Biochemist: The target is an ester cyclase from a Bacteroidota bacterium.

Target sequence: MNKNEELVRNVFKVWETGNTEEIEQYTDSNFMEHTPDPAFKSDKKGIEYVKDLISTYREAFSNLKVDIKQVITNENKAVVYSTFKGKHTGMLNDIPPTNKEVSFDNIDIMEINNGKISGHWGIADNLNLMMQIGVLTEAELHPH

Starting minibinder sequence: MLTLKELKKKLKKYKEVFKIIKNKFNGEDSYEIIKIAKSMIKEVKKEKKKTEKKEKKEKKKKKK

Structure prediction before any mutation:
Amino acid sequence: MNKNEELVRNVFKVWETGNTEEIEQYTDSNFMEHTPDPAFKSDKKGIEYVKDLISTYREAFSNLKVDIKQVITNENKAVVYSTFKGKHTGMLNDIPPTNKEVSFDNIDIMEINNGKISGHWGIADNLNLMMQIGVLTEAELHPH
Amino acid sequence: MLTLKELKKKLKKYKEVFKIIKNKFNGEDSYEIIKIAKSMIKEVKKEKKKTEKKEKKEKKKKKK
């Protein structure tokens, strides 16, 4: 396993444990989010943005697991294909808990400089997530 | 550093991830992610070509 793959796998372990102080050893102080989720309401930047994001997911989903399916790397980037799994037991961006089990796919691209994550692009299968928790139906996805 | 066999395996893995991105995350929000993944595949293809040329040169050199 190369060093950049090990780095990103360690990051997702923090998502599973919730020990957000550990993210500081993996994240560059000038970290930039390139694809902020508009539903994620945070005014923080850098490492504090990442901690806030992790805390938000862990508040929303109990027993959060990150099933990493594939990792591809080069010298300064990693692409992670994963499935997030858990139970919707807390607030999710103004959506009260539904107690539904969730399983939704994610793609995360991390820019890596000097052994630390300096940038992130991400996309989650949010439509599938919203259908799973019952706030979106198939009719709403395909209006006639 | 990587052998030709290792580069072929790496390229196959990268193409599989790219296919997942295109098939599962097709939309405007995925454009930059797709662009980055394409760039990473192009880098592996370039490295593979370079390694093929180097191995051909080494074989020619040994023969002479």

Structural biologist: All structures and binding effects here are computed estimates that await experimental confirmation.

Biochemist: The first step edits the binder with Ile20→Val + Ile33→Lys + Ile36→Arg. This would impair recognition of the target. True?

Structural biologist: True, predicted recognition is far worse. The original isoleucines rest against the target's strands: Ile20 on target Tyr81, and Ile33 and Ile36 on a patch including target Ile109 and Trp121. The variant has no reliable pose. Two positive charges probably suit that oily patch poorly, though the three edits cannot be separated. The starting design remains the baseline.

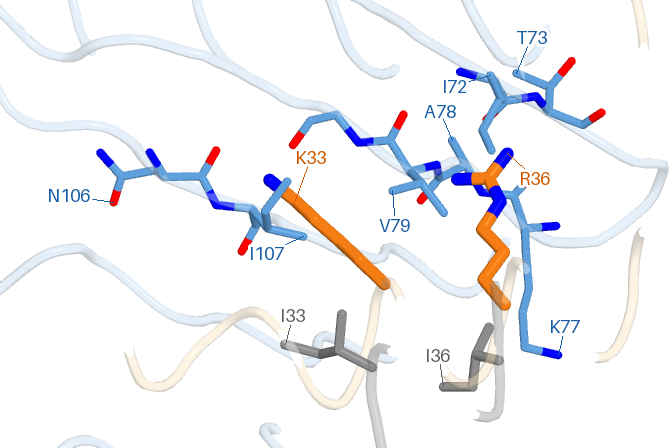
Ile33→Lys + Ile36→Arg overlaid on the earlier pose near target Lys77, Val79 and Ile107, with old side chains gray, new ones orange and target residues blue. Only one of the repeated predictions is pictured each time, with dashes for its possible hydrogen bonds; the text counts only contacts that most of the models share.

Biochemist: Which direction does affinity move with Ser30→Ala?

Structural biologist: Sharply downward in the prediction, so the edit is dropped. It removes a hydroxyl from the binder's second helix, but both side chains only graze target Ile123, and the contacts don't explain the loss.

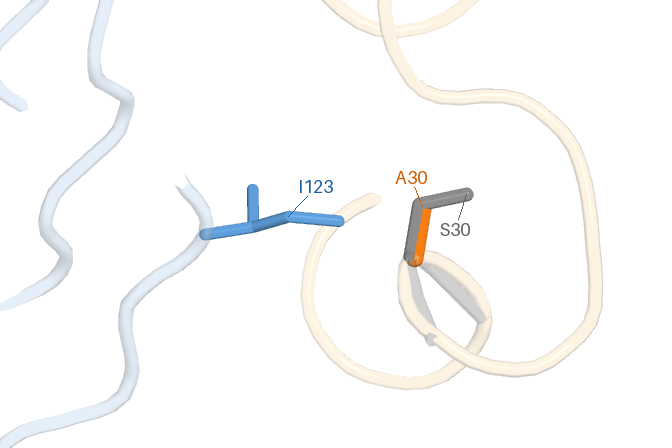
Ser30→Ala beside target Ile123.

Biochemist: Compared with the baseline, does Tyr14→Gln + Ile20→Gln + Met40→Trp improve binding?

Structural biologist: No, predicted binding declines greatly. Binder Tyr14 and Ile20 lie against target Ile72 and Tyr81, respectively, while binder Met40 nestles among target Ile72, Thr73, Asn74, Lys77 and Val79. The variant cannot be placed with confidence. Polar glutamines may weaken the packing, or tryptophan may be too bulky.

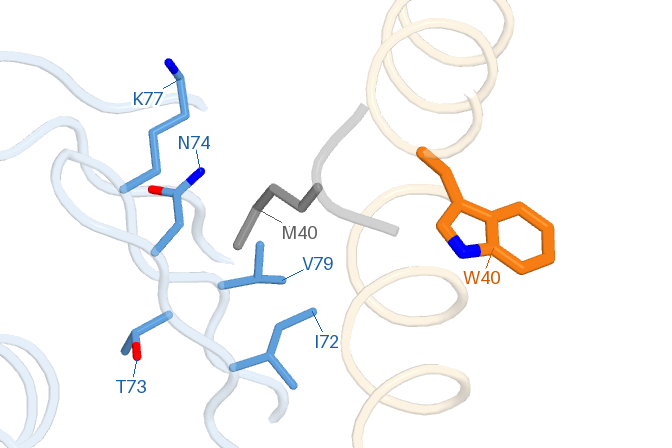
Met40→Trp overlaid on the earlier pose, near target Ile72, Lys77 and Val79.

Biochemist: Is Lys24→Val + Met40→Phe + Glu43→Val likely to harm binding?

Structural biologist: Yes, it is predicted to be very harmful. Binder Lys24 loses its salt bridge to target Asp105, and binder Glu43 its hydrogen bond to target Asn74. The binder adopts a different pose, with its Phe40 against target Asp105, Ile107, Ile123 and Asp125. Those polar links may help set the original orientation.

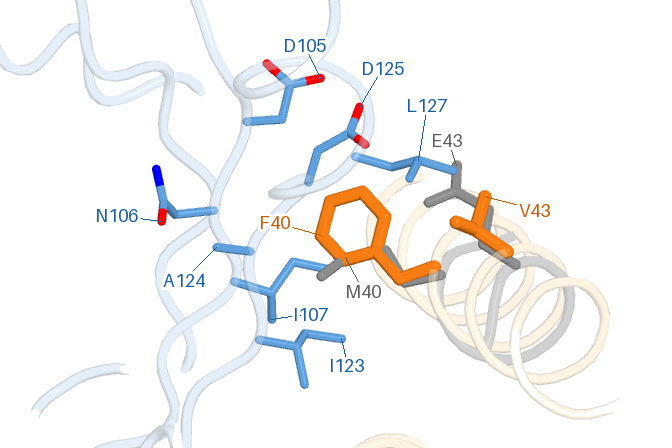
Met40→Phe + Glu43→Val near target Ile107, Ile123 and Leu127, with the old binder overlaid on the new pose.

Biochemist: Ile33→Val would impair recognition. True?

Structural biologist: True, modelled recognition is impaired. From the binder's second helix, isoleucine reaches target Ile109, Trp121, Gly122 and Ile123. Valine, one carbon smaller, keeps only the two isoleucines, suggesting that the extra reach is needed to cover this patch.

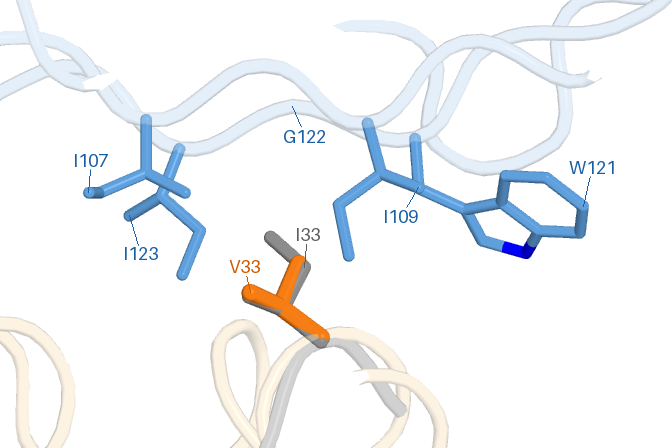
Ile33→Val among target Ile109, Trp121, Gly122 and Ile123.

Biochemist: Which way does affinity go with Lys13→Leu + Tyr14→Leu + Phe25→Tyr?

Structural biologist: Steeply downward, as computed. The leucines still touch target Ile72 but give up hydrogen bonds to the backbone of target Val71 and Thr73. In the binder's loop, Tyr25 retains target Ile123, Ala124 and Asp125 but loses Asp105, Asn106 and Ile107. Its hydroxyl may fit poorly, though this step isolates no single cause.

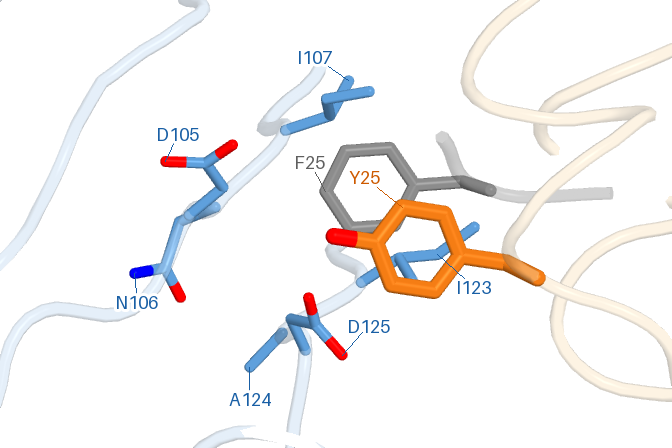
Phe25→Tyr near target Asp105, Ile107, Ile123 and Asp125.

Biochemist: Does Glu16→Arg + Ile21→Glu + Glu32→Met improve on the baseline?

Structural biologist: No, expected binding falls a long way, and no dependable pose emerges. In the baseline, binder Ile21 contacts target Ile107, binder Glu32 hydrogen-bonds to target Trp121, and binder Glu16 only brushes target Gln70. Placing a charge against that nonpolar isoleucine is one plausible cost.

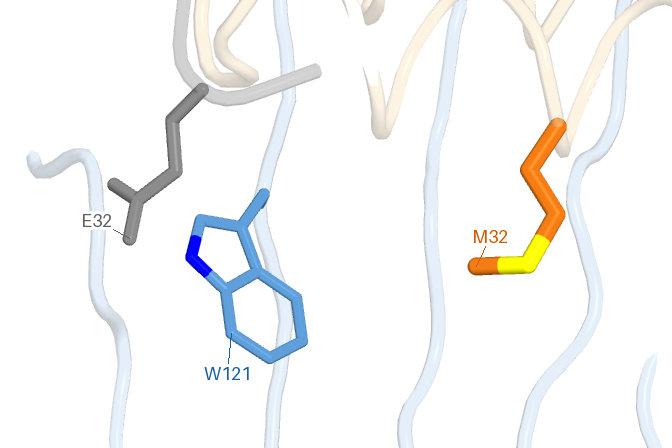
Glu32→Met overlaid on the earlier pose beside target Trp121.

Biochemist: Is Lys10→Glu + Lys24→Arg + Glu32→Asp likely to be harmful?

Structural biologist: Yes, severely so in the prediction, which leaves the pose uncertain. Binder Lys10, whose charge is reversed, hardly reaches target Thr73. The other edits preserve charge but alter reach, which could upset the salt bridge to target Asp105 and the hydrogen bond to target Trp121.

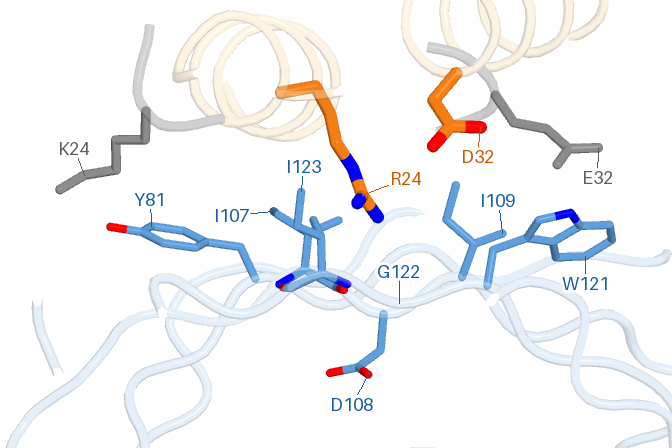
Lys24→Arg + Glu32→Asp overlaid on the earlier pose, near target Tyr81, Ile107 and Trp121.

Biochemist: Ile21→Leu would weaken recognition. True?

Structural biologist: True, predicted recognition weakens. Either side chain meets target Ile107 from the binder's first helix. Elsewhere, binder Glu16 gains a hydrogen bond to target Gln70, while binder Lys13 loses its packing against target Ile72. The different branching may nudge the helix, but the contacts offer no clear explanation.

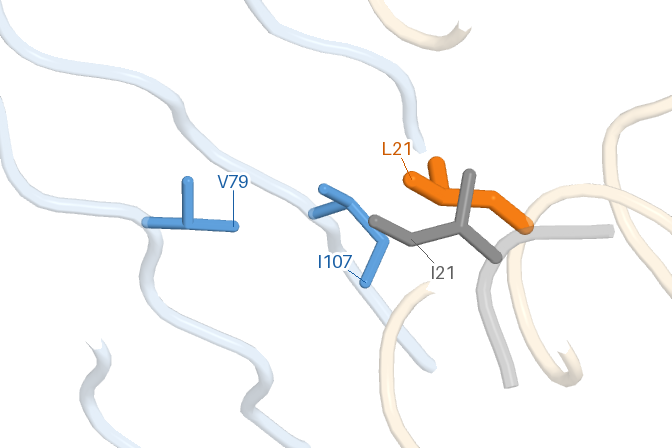
Ile21→Leu beside target Val79 and Ile107.

Biochemist: Where does affinity move with Met40→Tyr?

Structural biologist: Far downward, by prediction. Flexible methionine fits along the target from Ile72 to Val79, whereas tyrosine yields no trustworthy pose. As this is a lone edit, it suggests that the site accommodates a rigid, bulky ring poorly.

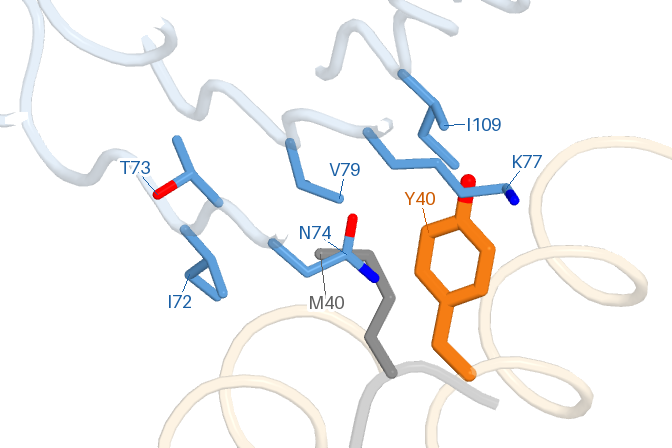
Met40→Tyr near target Ile72, Asn74, Lys77 and Val79.

Biochemist: Against the baseline, still the starting design, does Tyr14→Leu alone improve binding?

Structural biologist: Yes, predicted binding improves, and this becomes the baseline. Leucine keeps the nonpolar contact with target Ile72 but cannot hydrogen-bond to the backbone of target Thr73. Binder Lys10 takes over that bond and also meets target Ile72, while binder Lys24 adds a salt bridge to target Asp125. These gains may outweigh the losses, which include binder Lys13's bond to the backbone of target Val71. The earlier trio containing this edit therefore probably suffered from its other edits or their combination.

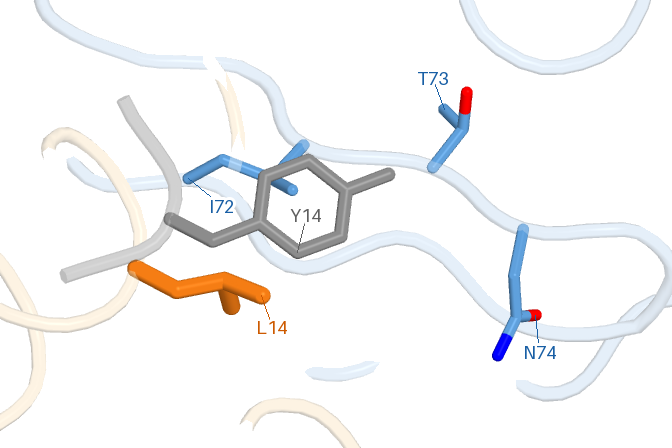
Tyr14→Leu beside target Ile72, Thr73 and Asn74.

Biochemist: Is Glu16→Arg + Phe25→Trp + Glu43→Leu likely to hurt binding?

Structural biologist: Yes, the expected harm is large, and the variant has no convincing placement. Binder Phe25 spans target Asp105, Ile107 and Ile123 through Asp125, where tryptophan may be too big. Leucine also cannot reproduce binder Glu43's hydrogen bond to target Asn74. Any of the three edits could contribute.

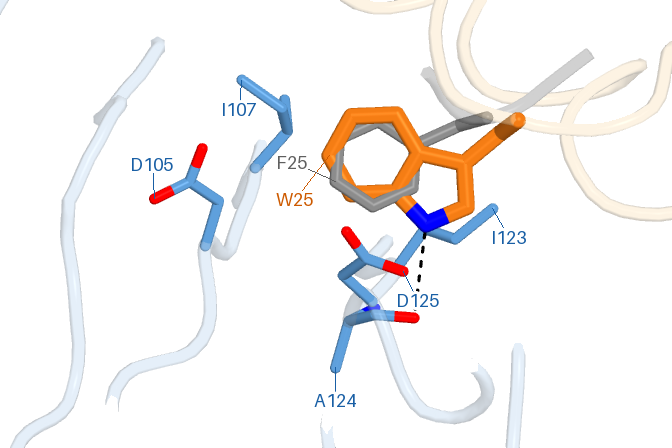
Phe25→Trp near target Asp105, Ile107, Ile123 and Asp125.

Biochemist: Met40→Leu would impair recognition. True?

Structural biologist: True, computed recognition is impaired. In this baseline, methionine touches target Lys77 and Val79, while leucine keeps only Lys77. Both side chains are hydrophobic, so methionine's longer, unbranched shape seems to matter.

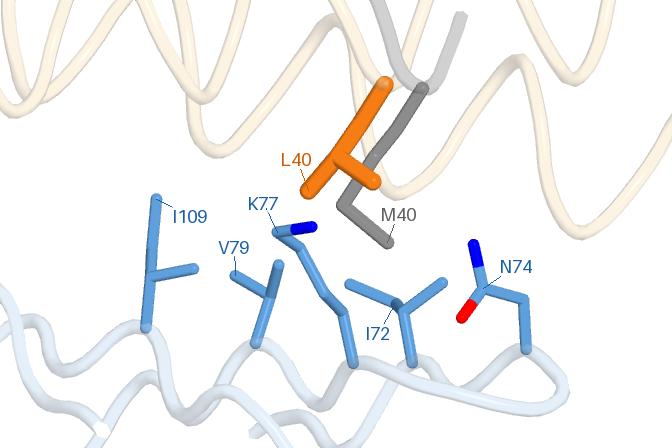
Met40→Leu near target Lys77 and Val79.

Biochemist: Which direction does affinity take with Asp29→Asn + Ser30→Ala + Ile36→Val?

Structural biologist: Upward in the prediction, and all three edits join the baseline. Binder Asp29 only skimmed target Ile123, but Asn29 lies against Thr35 in a target loop and hydrogen-bonds to the backbone of Thr35 and Pro36. Unlike aspartate, its amide can donate hydrogen bonds. Binder Val36 retains target Lys77, Ile109 and Trp121, and binder Ala30, unfavorable alone earlier, still makes little contact. Target Ile107 gains binder Val17, Ile20 and Ile33 as partners while losing Phe25. The loop bonds are a plausible reason, but no edit can take sole credit.

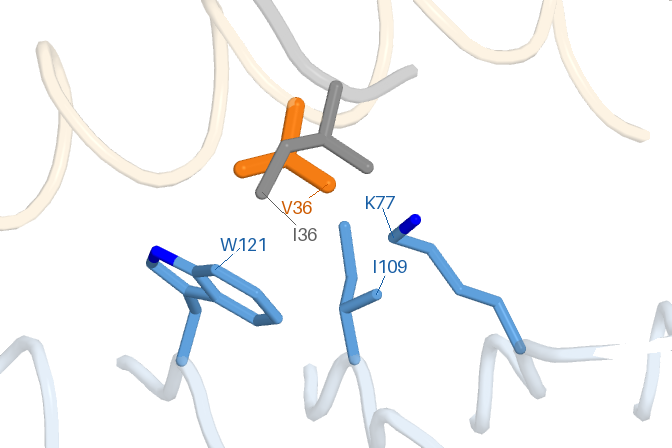
Ile36→Val among target Lys77, Ile109 and Trp121.

Biochemist: Compared with that baseline, does Glu43→Met improve binding?

Structural biologist: No, modelled binding declines sharply. Glutamate on the binder's second helix hydrogen-bonds to target Asn74, whereas methionine scarcely touches it, and the pose shifts. That polar link probably helps hold this end of the interface in place.

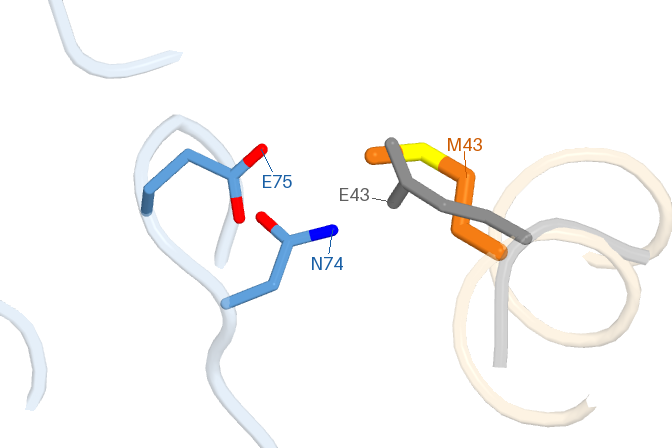
Glu43→Met beside target Asn74 and Glu75.

Biochemist: Is Asn29→Leu likely to be harmful?

Structural biologist: Yes, it is predicted to do great harm. Leucine is similar in size and still contacts target Thr35, but both hydrogen bonds to the target's backbone vanish, and binder Ile33 loses target Ile107. This suggests that the loop needs the amide's bonding as well as its bulk.

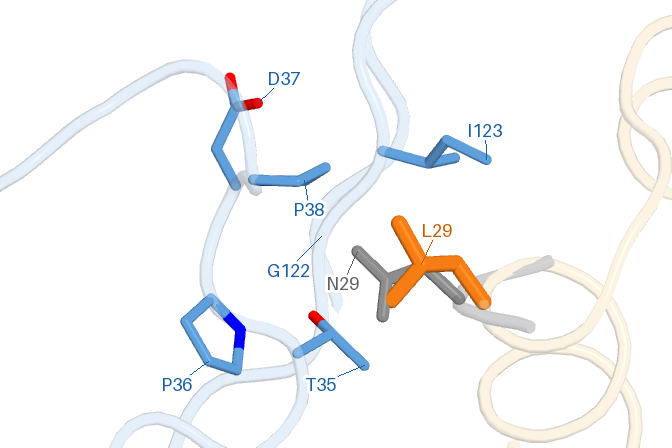
Asn29→Leu beside target Thr35, Pro36, Asp37 and Pro38.

Biochemist: Met40→His would weaken recognition. True?

Structural biologist: True, predicted recognition is much weaker. Histidine gains a hydrogen bond to target Asn74 but abandons target Val79. The pose shifts, costing binder Asn29 its bond to target Thr35 and binder Ile20 its contact with target Ile107. One new bond apparently cannot repay a disturbed fit across the interface.

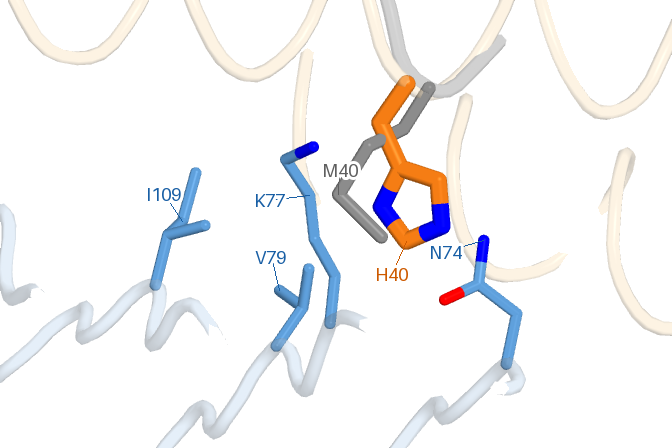
Met40→His near target Asn74, Lys77 and Val79.

Biochemist: Which way does affinity move with Glu32→Ile?

Structural biologist: Predicted affinity stays about where it is, so the baseline keeps glutamate. Binder Glu32 now leans on target Thr35 rather than bonding to target Trp121, and isoleucine does likewise. That contact seems not to require a charge.

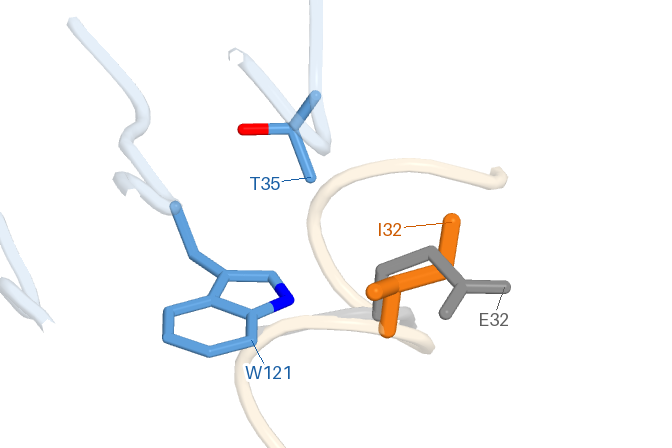
Glu32→Ile near target Thr35 and Trp121.

Biochemist: Does Lys10→Ser + Ala37→Arg + Glu43→Tyr improve binding over the baseline?

Structural biologist: No, computed binding drops heavily, with no well-defined pose. Serine is probably too short to replace binder Lys10 at target Ile72 and Thr73. Arginine brings bulk and charge where alanine just brushed target Ile109, and tyrosine may disrupt the bond to target Asn74. Their separate effects are unknown.

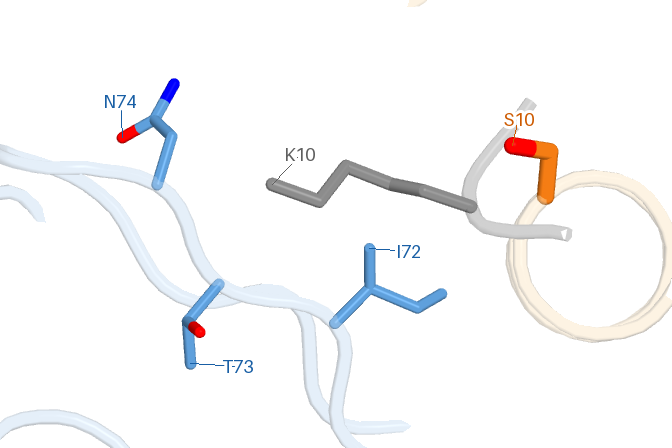
Lys10→Ser overlaid on the earlier pose beside target Ile72, Thr73 and Asn74.

Biochemist: Which design is best overall?

Structural biologist: The one carrying Tyr14→Leu + Asp29→Asn + Ser30→Ala + Ile36→Val. It is predicted to bind far better than the start, with a confidently modelled interface.

Final sequence: MLTLKELKKKLKKLKEVFKIIKNKFNGENAYEIIKVAKSMIKEVKKEKKKTEKKEKKEKKKKKK

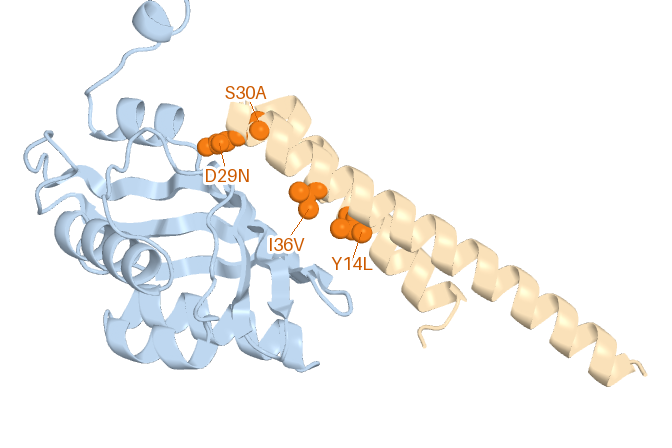
The final complex, with the target pale blue, the binder pale orange and side chains that differ from the start as orange spheres.

Biochemist: What does this target want from a binder?

Structural biologist: The predictions favor closely fitted nonpolar side chains across the target's strands. On the binder's first helix, Leu14 meets target Ile72, while Val17, Ile20 and Ile21 gather around target Ile107. Binder Phe25 covers target Ile123 through Asp125. On the binder's second helix, position 33 favors isoleucine's full reach, valine suffices at 36, and 40 favors slender methionine against target Lys77 and Val79.

Around that core, they favor polar anchors: binder Lys10 to the backbone of target Thr73, binder Lys24 to target Asp105 and Asp125, binder Asn29 to the backbone of target Thr35 and Pro36, and binder Glu43 to target Asn74. Binder position 32 accepts either glutamate or isoleucine.

They disfavor rings at binder position 40, nonpolar replacements at 29 and 43, and, less certainly because those edits come in groups, new charges in the core. Even conservative edits such as Ile21→Leu, Ile33→Val and Met40→Leu lower predicted binding, so shape appears to matter alongside hydrophobicity.